# Fitting a minibinder to an N-acetyltransferase

This site on an N-acetyltransferase from Eubacteriales mixes aromatic and aliphatic side chains with acidic ones, spread over helices, strands and loops. The chemical problem is to cover greasy surface without stranding nearby polar groups away from water. Every structure and effect described here is predicted, with no binding measurements involved.

Target sequence: MNSQRSTVRIKKETLEGDYMVRALRSKDLESVMEIWRNTNIQAHSFITEDYWNNNYNLVKEILPQAEVYIYETKGRIQGFIGIDSGYIAGLFVLQEEQSKGVGQALVEVVKEQYNQLSLKVYEKNIKAISFYKKQGFNKQSKAIDESTGEVEIFMVWEK

Starting minibinder, 85 residues: GEEERKELQKLLKEIEKLAKEILKKAKEAYKNGEISEEVFKEILRGLALIFFSKISMKEPVDPKEARKILEELEELKKKAEEKKQ

In silico complex, binder last:
Amino acid sequence: MNSQRSTVRIKKETLEGDYMVRALRSKDLESVMEIWRNTNIQAHSFITEDYWNNNYNLVKEILPQAEVYIYETKGRIQGFIGIDSGYIAGLFVLQEEQSKGVGQALVEVVKEQYNQLSLKVYEKNIKAISFYKKQGFNKQSKAIDESTGEVEIFMVWEK
Amino acid sequence: GEEERKELQKLLKEIEKLAKEILKKAKEAYKNGEISEEVFKEILRGLALIFFSKISMKEPVDPKEARKILEELEELKKKAEEKKQ
């Protein structure tokens, strides 16, 4: 039986050195889970570390079911992006590597695989909106989430 | 405040419990032949979507967002039950 395999393997050179964006492999899972855990602990100061630790095994089991690409340099994974049928489910970058183009590189690889990408972000998340606008995404619509009262922005990029 | 933090902790515990219940039941349904591999993977992808955080510049989770997550999990659970036959 033919297996599905990732056809994405992108190596690029920058002034800071070479990096690679490629599909997740089973050997990468522990590193990706550490990024997931640490970025969430750092981003969510009101949520105890125990919450992320308690959910670690759950996320480790479900994360590989999504389409995931990782960013690495010299064998060290510095970020990853999760996609579901053109929908960007999440983008995670090590705090010390943020603003160094890791997120941009991850989005660029996904743009090569899809004619359209989309995501949702709360209107109050100014930094995320600014980042995705720089990546060529545009606000397509917005709606009030009745359960939260928060305005959610649907952003779209088209090739 | 302190009351908002206590509510958030309660909601996060409920989210953890419900997500683990959905995963457990999906595994059982798949092993029992009640759902296909495709439906099983769809349920797990649904869980993954709910648990992924957006880009690191996202605002911290609060009780409103936690209630939305819980509602999304309840809807996922309902859809998973509807696909059993």
């Amino acid at each position: 039986m033919n297996s599905q395999r990732s056809t994405v393997r992108i190596k690029k050179e920058t002034l800071e050195g070479d990096y690679m964006v490629r599909a997740l492999r089973s050997k990468d899972l522990e590193s990706v889970m550490e990024i997931w855990r640490n970025t969430n602990i750092q981003a969510h100061s009101f949520i105890t570390e125990d919450y992320w630790n308690n959910n670690y095994n759950l996320v480790k089991e479900i994360l590989p079911q999504a389409e995931v690409y990782i960013y690495e340099t010299k064998g060290r994974i510095q970020g990853f992006i999760g996609i579901d049928s053109g929908y960007i489910a999440g983008l995670f970058v090590l705090q010390e590597e943020q603003s160094k183009g890791v997120g941009q590189a991850l989005v660029e690889v996904v743009k090569e695989q899809y004619n359209q990408l989309s995501l949702k972000v709360y209107e109050k998340n100014i930094k995320a909106i600014s980042f995705y606008k720089k990546q060529g995404f545009n606000k397509q619509s917005k709606a009030i989430d009745e359960s939260t009262g928060e305005v959610e922005i649907f952003m779209v990029w088209e090739k | 405040g302190e009351e908002e933090r206590k509510e958030l902790q309660k909601l996060l515990k409920e989210i953890e419990k419900l997500a683990k219940e959905i995963l457990k039941k999906a595994k059982e349904a798949y092993k029992n032949g009640e759902i296909s591999e495709e439906v099983f993977k769809e349920i797990l992808r649904g869980l993954a979507l709910i648990f992924f955080s957006k880009i690191s510049m996202k605002e911290p989770v609060d009780p409103k967002e936690a209630r939305k997550i819980l509602e999304e999990l309840e809807e996922l659970k309902k859809k998973a039950e509807e696909k059993k036959q």

Each mutant is made from, and compared with, the baseline: the best design so far. All changes are in the binder.

## Ser56→Gln

Problem: Ser56, in binder helix 2, only grazes target Leu91 and Gln98. What does a longer polar side chain do?

Solution: Predicted binding is about the same, so serine stays. Gln56 gains a backbone hydrogen bond to target Asn125, without evident benefit.

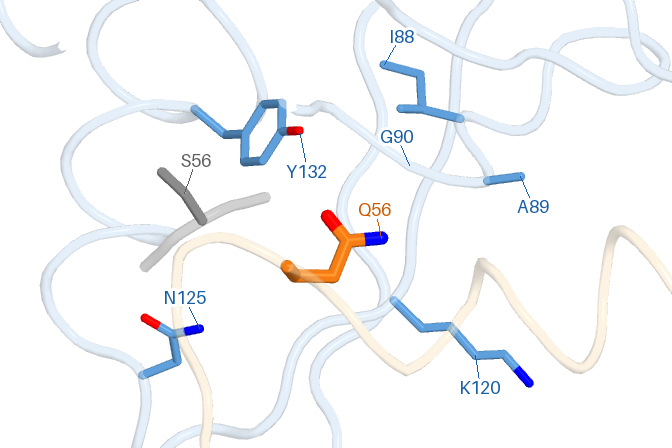
Ser56→Gln, with the old binder overlaid on the new pose, the old side chain gray, the new orange, and target residues, including Asn125 and Tyr132, blue. These views use one predicted model apiece and draw its polar contacts as dashes; the discussion ignores those that don't recur across predictions.

## Lys27→Met + Leu47→Val

Problem: Lys27 in helix 1 forms a salt bridge with target Glu61, while Leu47 in helix 2 rests against target Ile62. How do a neutral side chain and a shorter one compare?

Solution: This mutant is expected to be a far weaker binder and is dropped. It has no reliable modelled placement. Lost charge pairing, looser packing or both could be responsible.

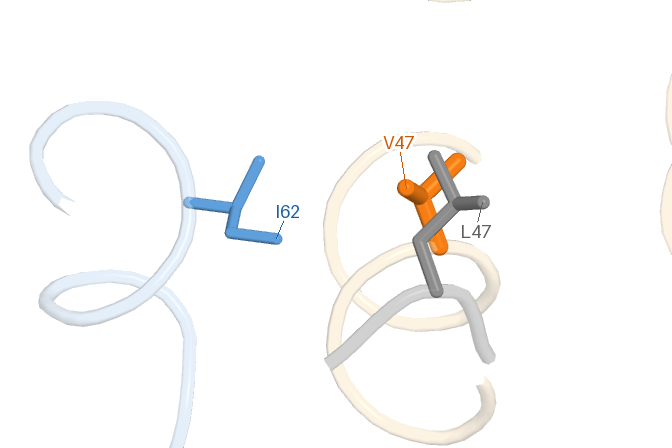
Leu47→Val beside target Ile62.

## Phe52→Ala

Problem: Phe52 in helix 2 contacts target Leu63, Ala66, Ala89 and Phe92. What happens without its ring?

Solution: Expected binding hardly moves, and the baseline stands. Ala52 still reaches Ala89 and Phe92, which binder Ser53 and Ser56, respectively, now also contact, perhaps compensating.

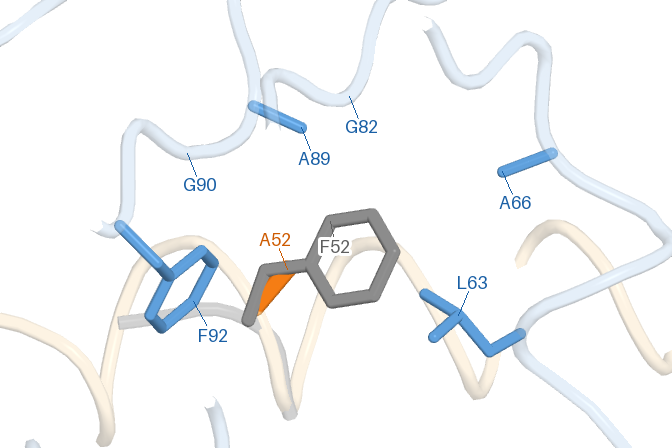
Phe52→Ala among target Leu63, Ala66, Ala89 and Phe92.

## Pro60→Ser

Problem: Pro60, in the loop after helix 2, brushes target Ala43 and His44. Does a more flexible residue matter?

Solution: Binding is predicted to stay level, so proline remains. The binder shifts: its Ile55 gains target Tyr51 and Trp52, and replaces its Val61 as backbone hydrogen-bond partner to target His44. Gains and losses may cancel.

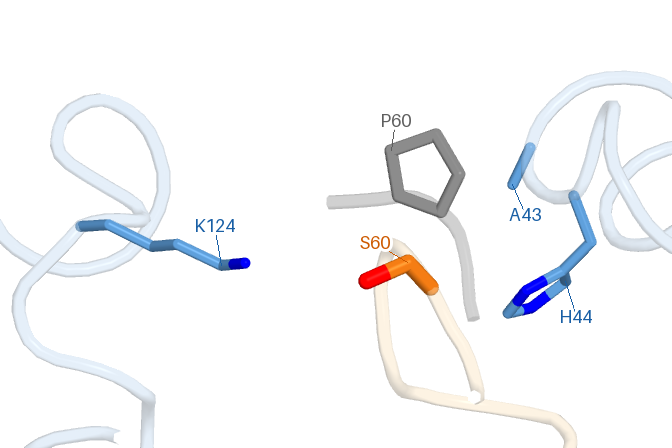
Pro60→Ser near target Ala43, His44 and Lys124.

## Ser53→Phe + Asp62→Thr

Problem: Ser53 in helix 2 skims target residues Ala89 through Phe92, and loop residue Asp62 sits near the like-charged target Glu150. What follows from adding a ring and removing a charge?

Solution: The pair is predicted to improve binding greatly and enters the baseline. In a shifted pose, Phe53 lies against target Val68, Ile81, Gly82, Ala89 and Gly90, while Thr62 has no consistent partner. Those small strand residues plausibly leave room to bury a ring, and repulsion may also ease, but neither change is tested alone.

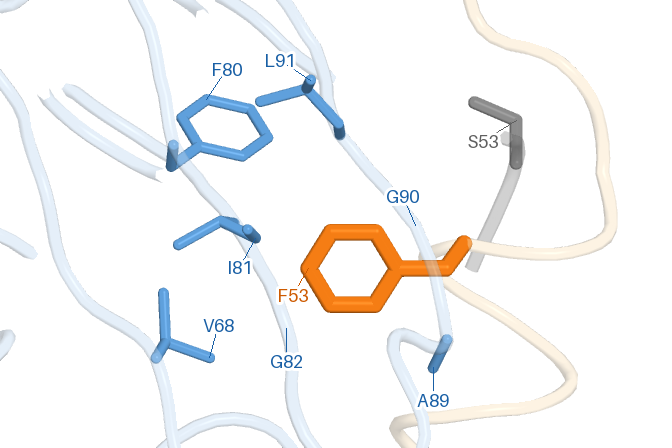
Ser53→Phe with target Val68, Ile81, Gly82, Ala89 and Gly90.

## Glu16→Tyr + Lys58→Ser

Problem: Glu16 in helix 1 meets target Tyr51 and Asn55, and loop residue Lys58 meets target Phe92. What if the first grows and the second shrinks?

Solution: A weaker binder is expected, so neither change is kept. Tyr16 adds target Leu58, but Ser58 leaves Phe92, and binder Phe51 and Phe52 lose target Asn55 and Val59, respectively. These losses may outweigh the gain.

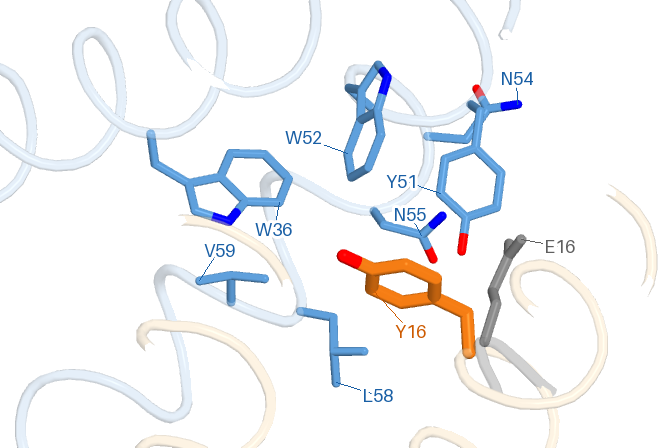
Glu16→Tyr facing target Tyr51, Asn55 and Leu58.

## Lys27→Arg

Problem: Lys27 pairs with target Glu61. How does another positive residue fare?

Solution: Arginine is predicted to impair binding, and lysine stays. The salt bridge survives, so the contacts do not explain the result.

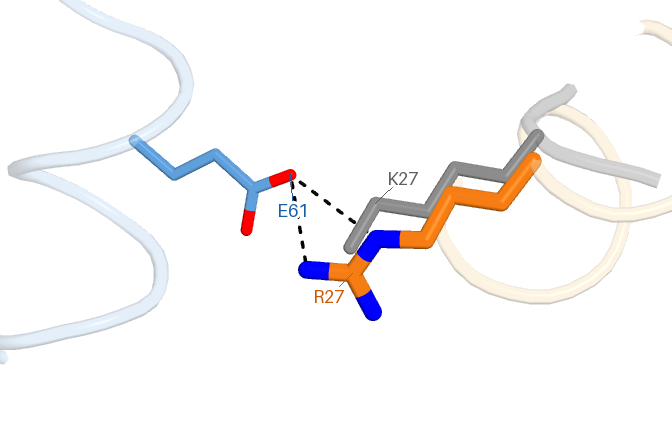
Lys27→Arg opposite target Glu61.

## Ala19→Gly

Problem: Ala19 in helix 1 makes only glancing contact with target Leu58. What does removing its methyl group do?

Solution: The mutant is expected to be a stronger binder and becomes the baseline. Gly19 remains peripheral. Elsewhere, binder Phe52 gains a backbone hydrogen bond to target Trp36 and binder Ile55 meets target Tyr51, while some other contacts lapse. The effect may be indirect, through how the helices settle.

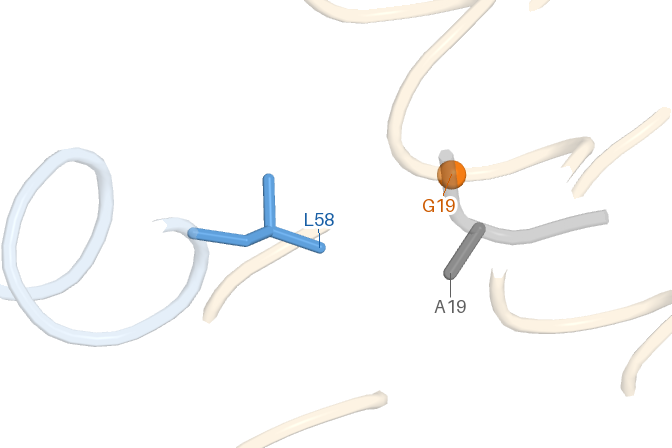
Ala19→Gly next to target Leu58.

## Phe51→Trp + Ile55→Leu

Problem: In helix 2, Phe51 touches target Leu58 and Ile62, and Ile55 touches target Tyr51 and Trp52. How does this surface receive different hydrophobic shapes?

Solution: Together the changes are predicted to impair binding and are set aside. Trp51 adds target Val59, but Leu55 loses Tyr51, and binder Arg45 loses its salt bridge to target Asp84. The new shapes may disturb the wider fit.

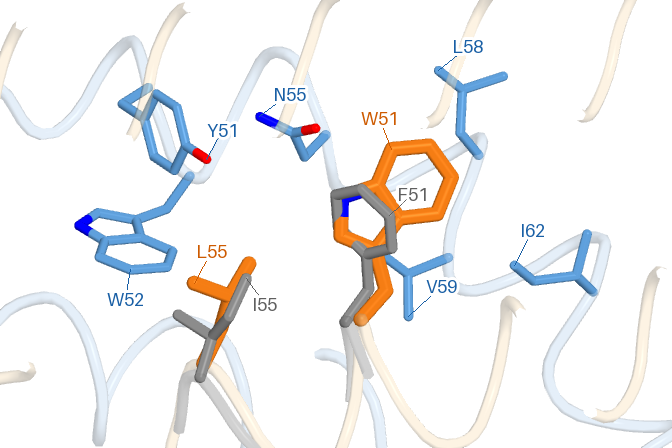
Phe51→Trp + Ile55→Leu with target Tyr51, Trp52, Leu58, Val59 and Ile62.

## Gly19→Arg + Leu49→Gly

Problem: Gly19 scarcely reaches target Leu58, while Leu49 in helix 2 leans on target Asp84. What if bulk is added at one and removed at the other?

Solution: A much weaker binder is expected, and the baseline holds. No trustworthy bound arrangement emerges. Arginine might crowd the target helix, or glycine might cost packing and loosen helix 2.

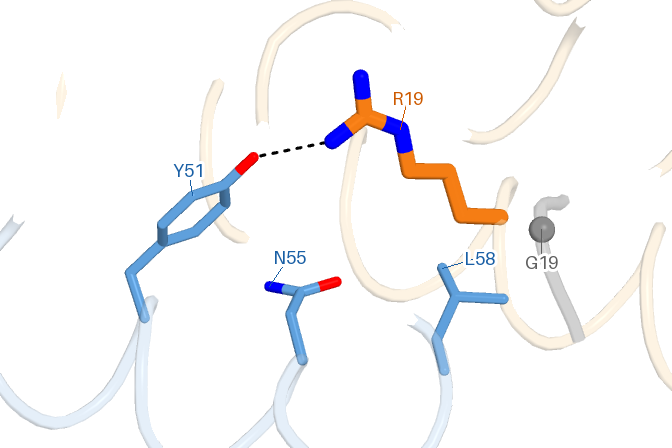
Gly19→Arg near target Tyr51, Asn55 and Leu58.

## Lys41→Met + Phe53→Tyr

Problem: Lys41 in helix 2 contacts target Gln65, and Phe53 covers target Val68, Gly82, Ala89 and Gly90. What comes of removing a charge and adding a hydroxyl?

Solution: This combination is predicted to impair binding and is not kept. Met41 retains Gln65, whereas Tyr53 loses Val68 and Gly90. A hydroxyl may suit this nonpolar patch poorly, though its effect is not isolated.

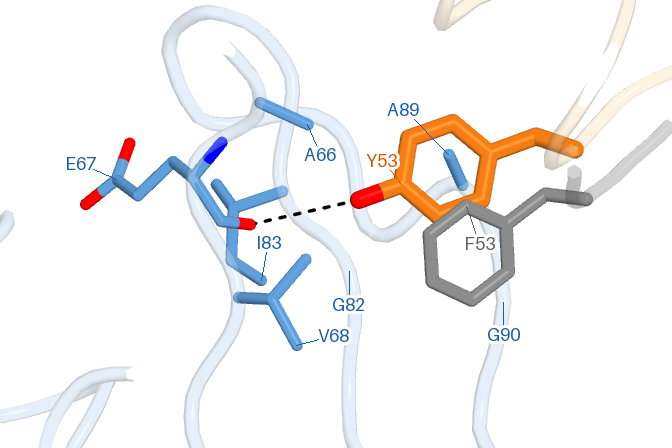
Phe53→Tyr among target Val68, Gly82, Ala89 and Gly90.

## Lys41→Tyr

Problem: Lys41 lies against target Gln65. Does an aromatic ring make a difference here?

Solution: Predicted binding is essentially unchanged, and lysine remains. Tyr41 keeps the Gln65 contact, suggesting some tolerance here, although binder Arg45 loses its salt bridge to target Asp84.

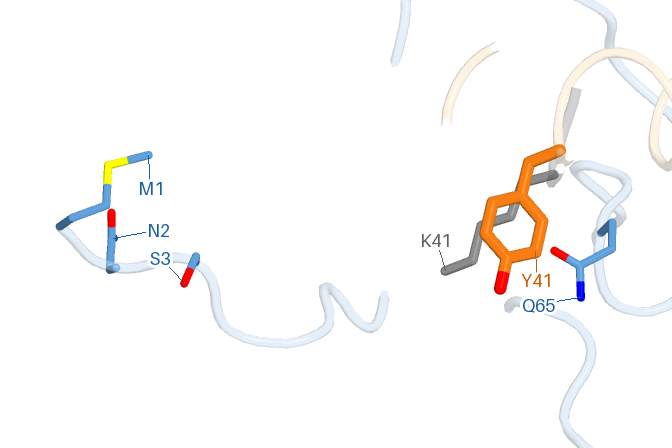
Lys41→Tyr with target Gln65, Met1, Asn2 and Ser3.

## Leu47→Lys

Problem: Leu47 sits against target Ile62. How does a long, charged side chain compare?

Solution: Lysine is predicted to impair binding severely, so leucine stays. The complex cannot be modelled with confidence. A likely reason is the cost of burying a charge against isoleucine, which offers nothing to replace water.

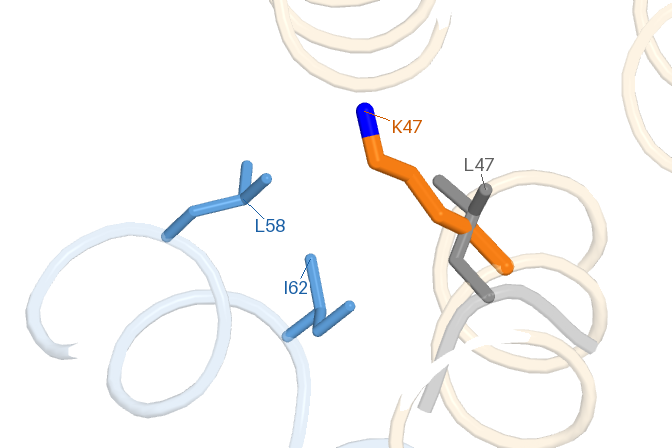
Leu47→Lys beside target Leu58 and Ile62.

## Lys64→Arg + Lys68→Asp

Problem: In helix 3, Lys64 contacts target Glu146 and Ser147, hydrogen-bonding to the Glu146 backbone. Lys68 lightly touches target Asp145 and Ser147. What if one charge is reshaped and the other reversed?

Solution: The result is expected to be a weaker binder, so both lysines remain. Arg64 forms a salt bridge with Asp145 but gives up the backbone bond, and Asp68 finds no lasting partner. Binder Leu47 and Phe53 also lose target Ile62 and Val68, respectively, which may outweigh the new bridge.

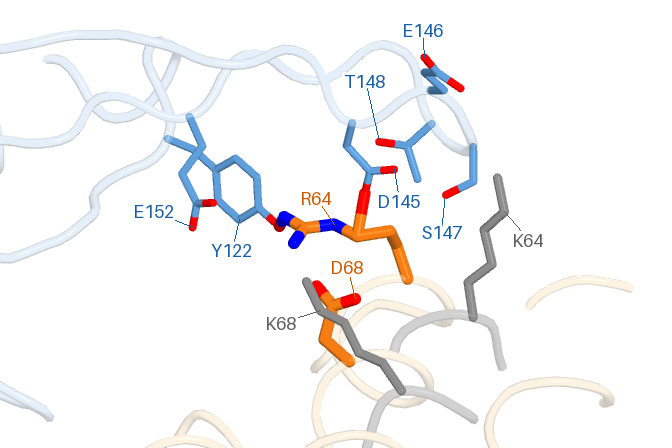
Lys64→Arg + Lys68→Asp near target Asp145, Glu146 and Ser147.

## Phe52→Ala + Ser56→Pro

Problem: Phe52 now contacts target Val32, Trp36, Val59, Leu63 and Phe80, with a backbone hydrogen bond to Trp36. Ser56 hydrogen-bonds to Trp36 and has a backbone bond to target His44. What do alanine and proline do here?

Solution: They are predicted to improve binding, and both join the baseline. The backbone bonds persist, Pro56 nestles against target Trp36, Asn40, Trp52 and Phe92, and binder Phe53 gains target Leu63 and Phe92. Proline often disrupts helices, but near this helix's end its compact ring may suit the aromatic surroundings. Ala52 may make room for Phe53, although that change alone is neutral in the starting design.

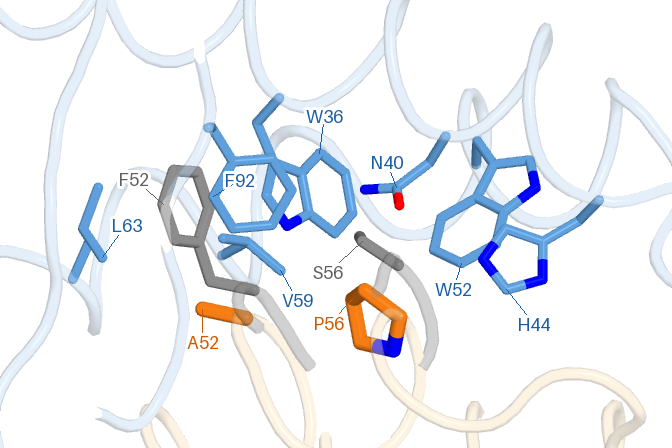
Phe52→Ala + Ser56→Pro with target Trp36, Asn40, His44, Trp52 and Phe92.

## Pro56→Val

Problem: Pro56 touches target Trp36, Asn40, Trp52 and Phe92. How does another small nonpolar residue fare?

Solution: The valine mutant is expected to be a far weaker binder, so proline stays. Val56 keeps the backbone bond to target His44 and all those neighbours except Trp36. Losing that contact, along with proline's backbone constraint, may explain the drop.

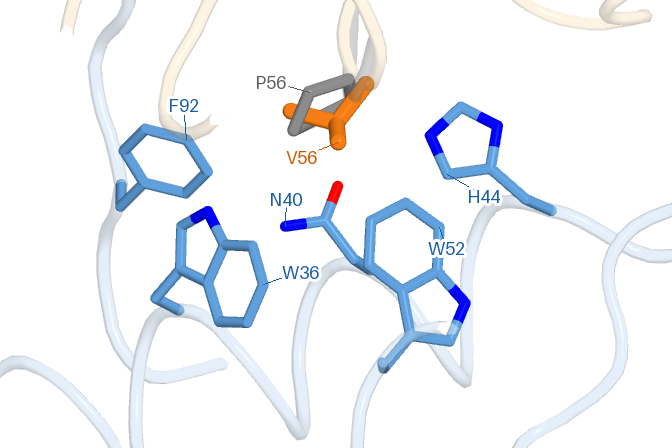
Pro56→Val among target Trp36, Asn40, His44, Trp52 and Phe92.

## The resulting design

The best design carries Ala19→Gly + Phe52→Ala + Ser53→Phe + Ser56→Pro + Asp62→Thr. It is expected to be a far stronger binder than the start, and its interface is modelled with confidence.

Final sequence: GEEERKELQKLLKEIEKLGKEILKKAKEAYKNGEISEEVFKEILRGLALIFAFKIPMKEPVTPKEARKILEELEELKKKAEEKKQ

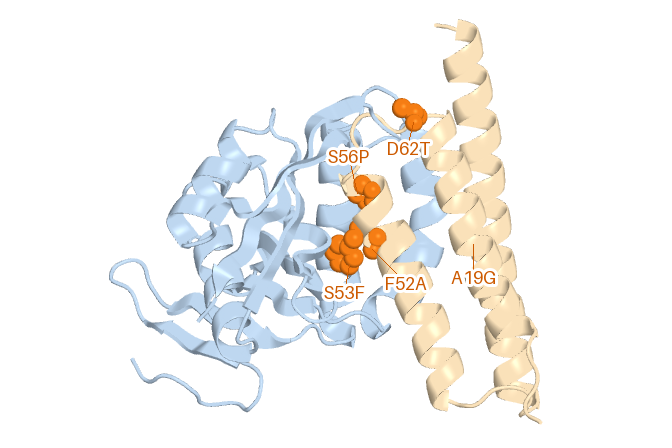
The whole final complex, with the target pale blue, the binder pale orange and side chains that differ from the start as orange spheres.

## What this target wants

The predictions favor a closely fitted nonpolar face on binder helix 2. Phe53 covers the target strands around Gly82, Ala89 and Gly90, and Pro56 sits among target Trp36, Trp52 and Phe92. Binder Leu47, Phe51 and Ile55 meet target Ile62, Leu58 and Tyr51, respectively. Small residues suit binder positions 19 and 52.

Polar contacts frame this face. Binder Lys27 pairs with target Glu61, while binder Lys64 and the neutral Thr62 meet the acidic target loop around Ser147.

The predictions most clearly disfavor lysine at binder position 47, valine in place of Pro56, and arginine at 27. Tyrosine at 53, tryptophan at 51, arginine at 19 and aspartate at 68 also merit caution, though each appears only alongside another change. At this site, even a chemically similar replacement can lower predicted binding, so shape deserves as much attention as residue class.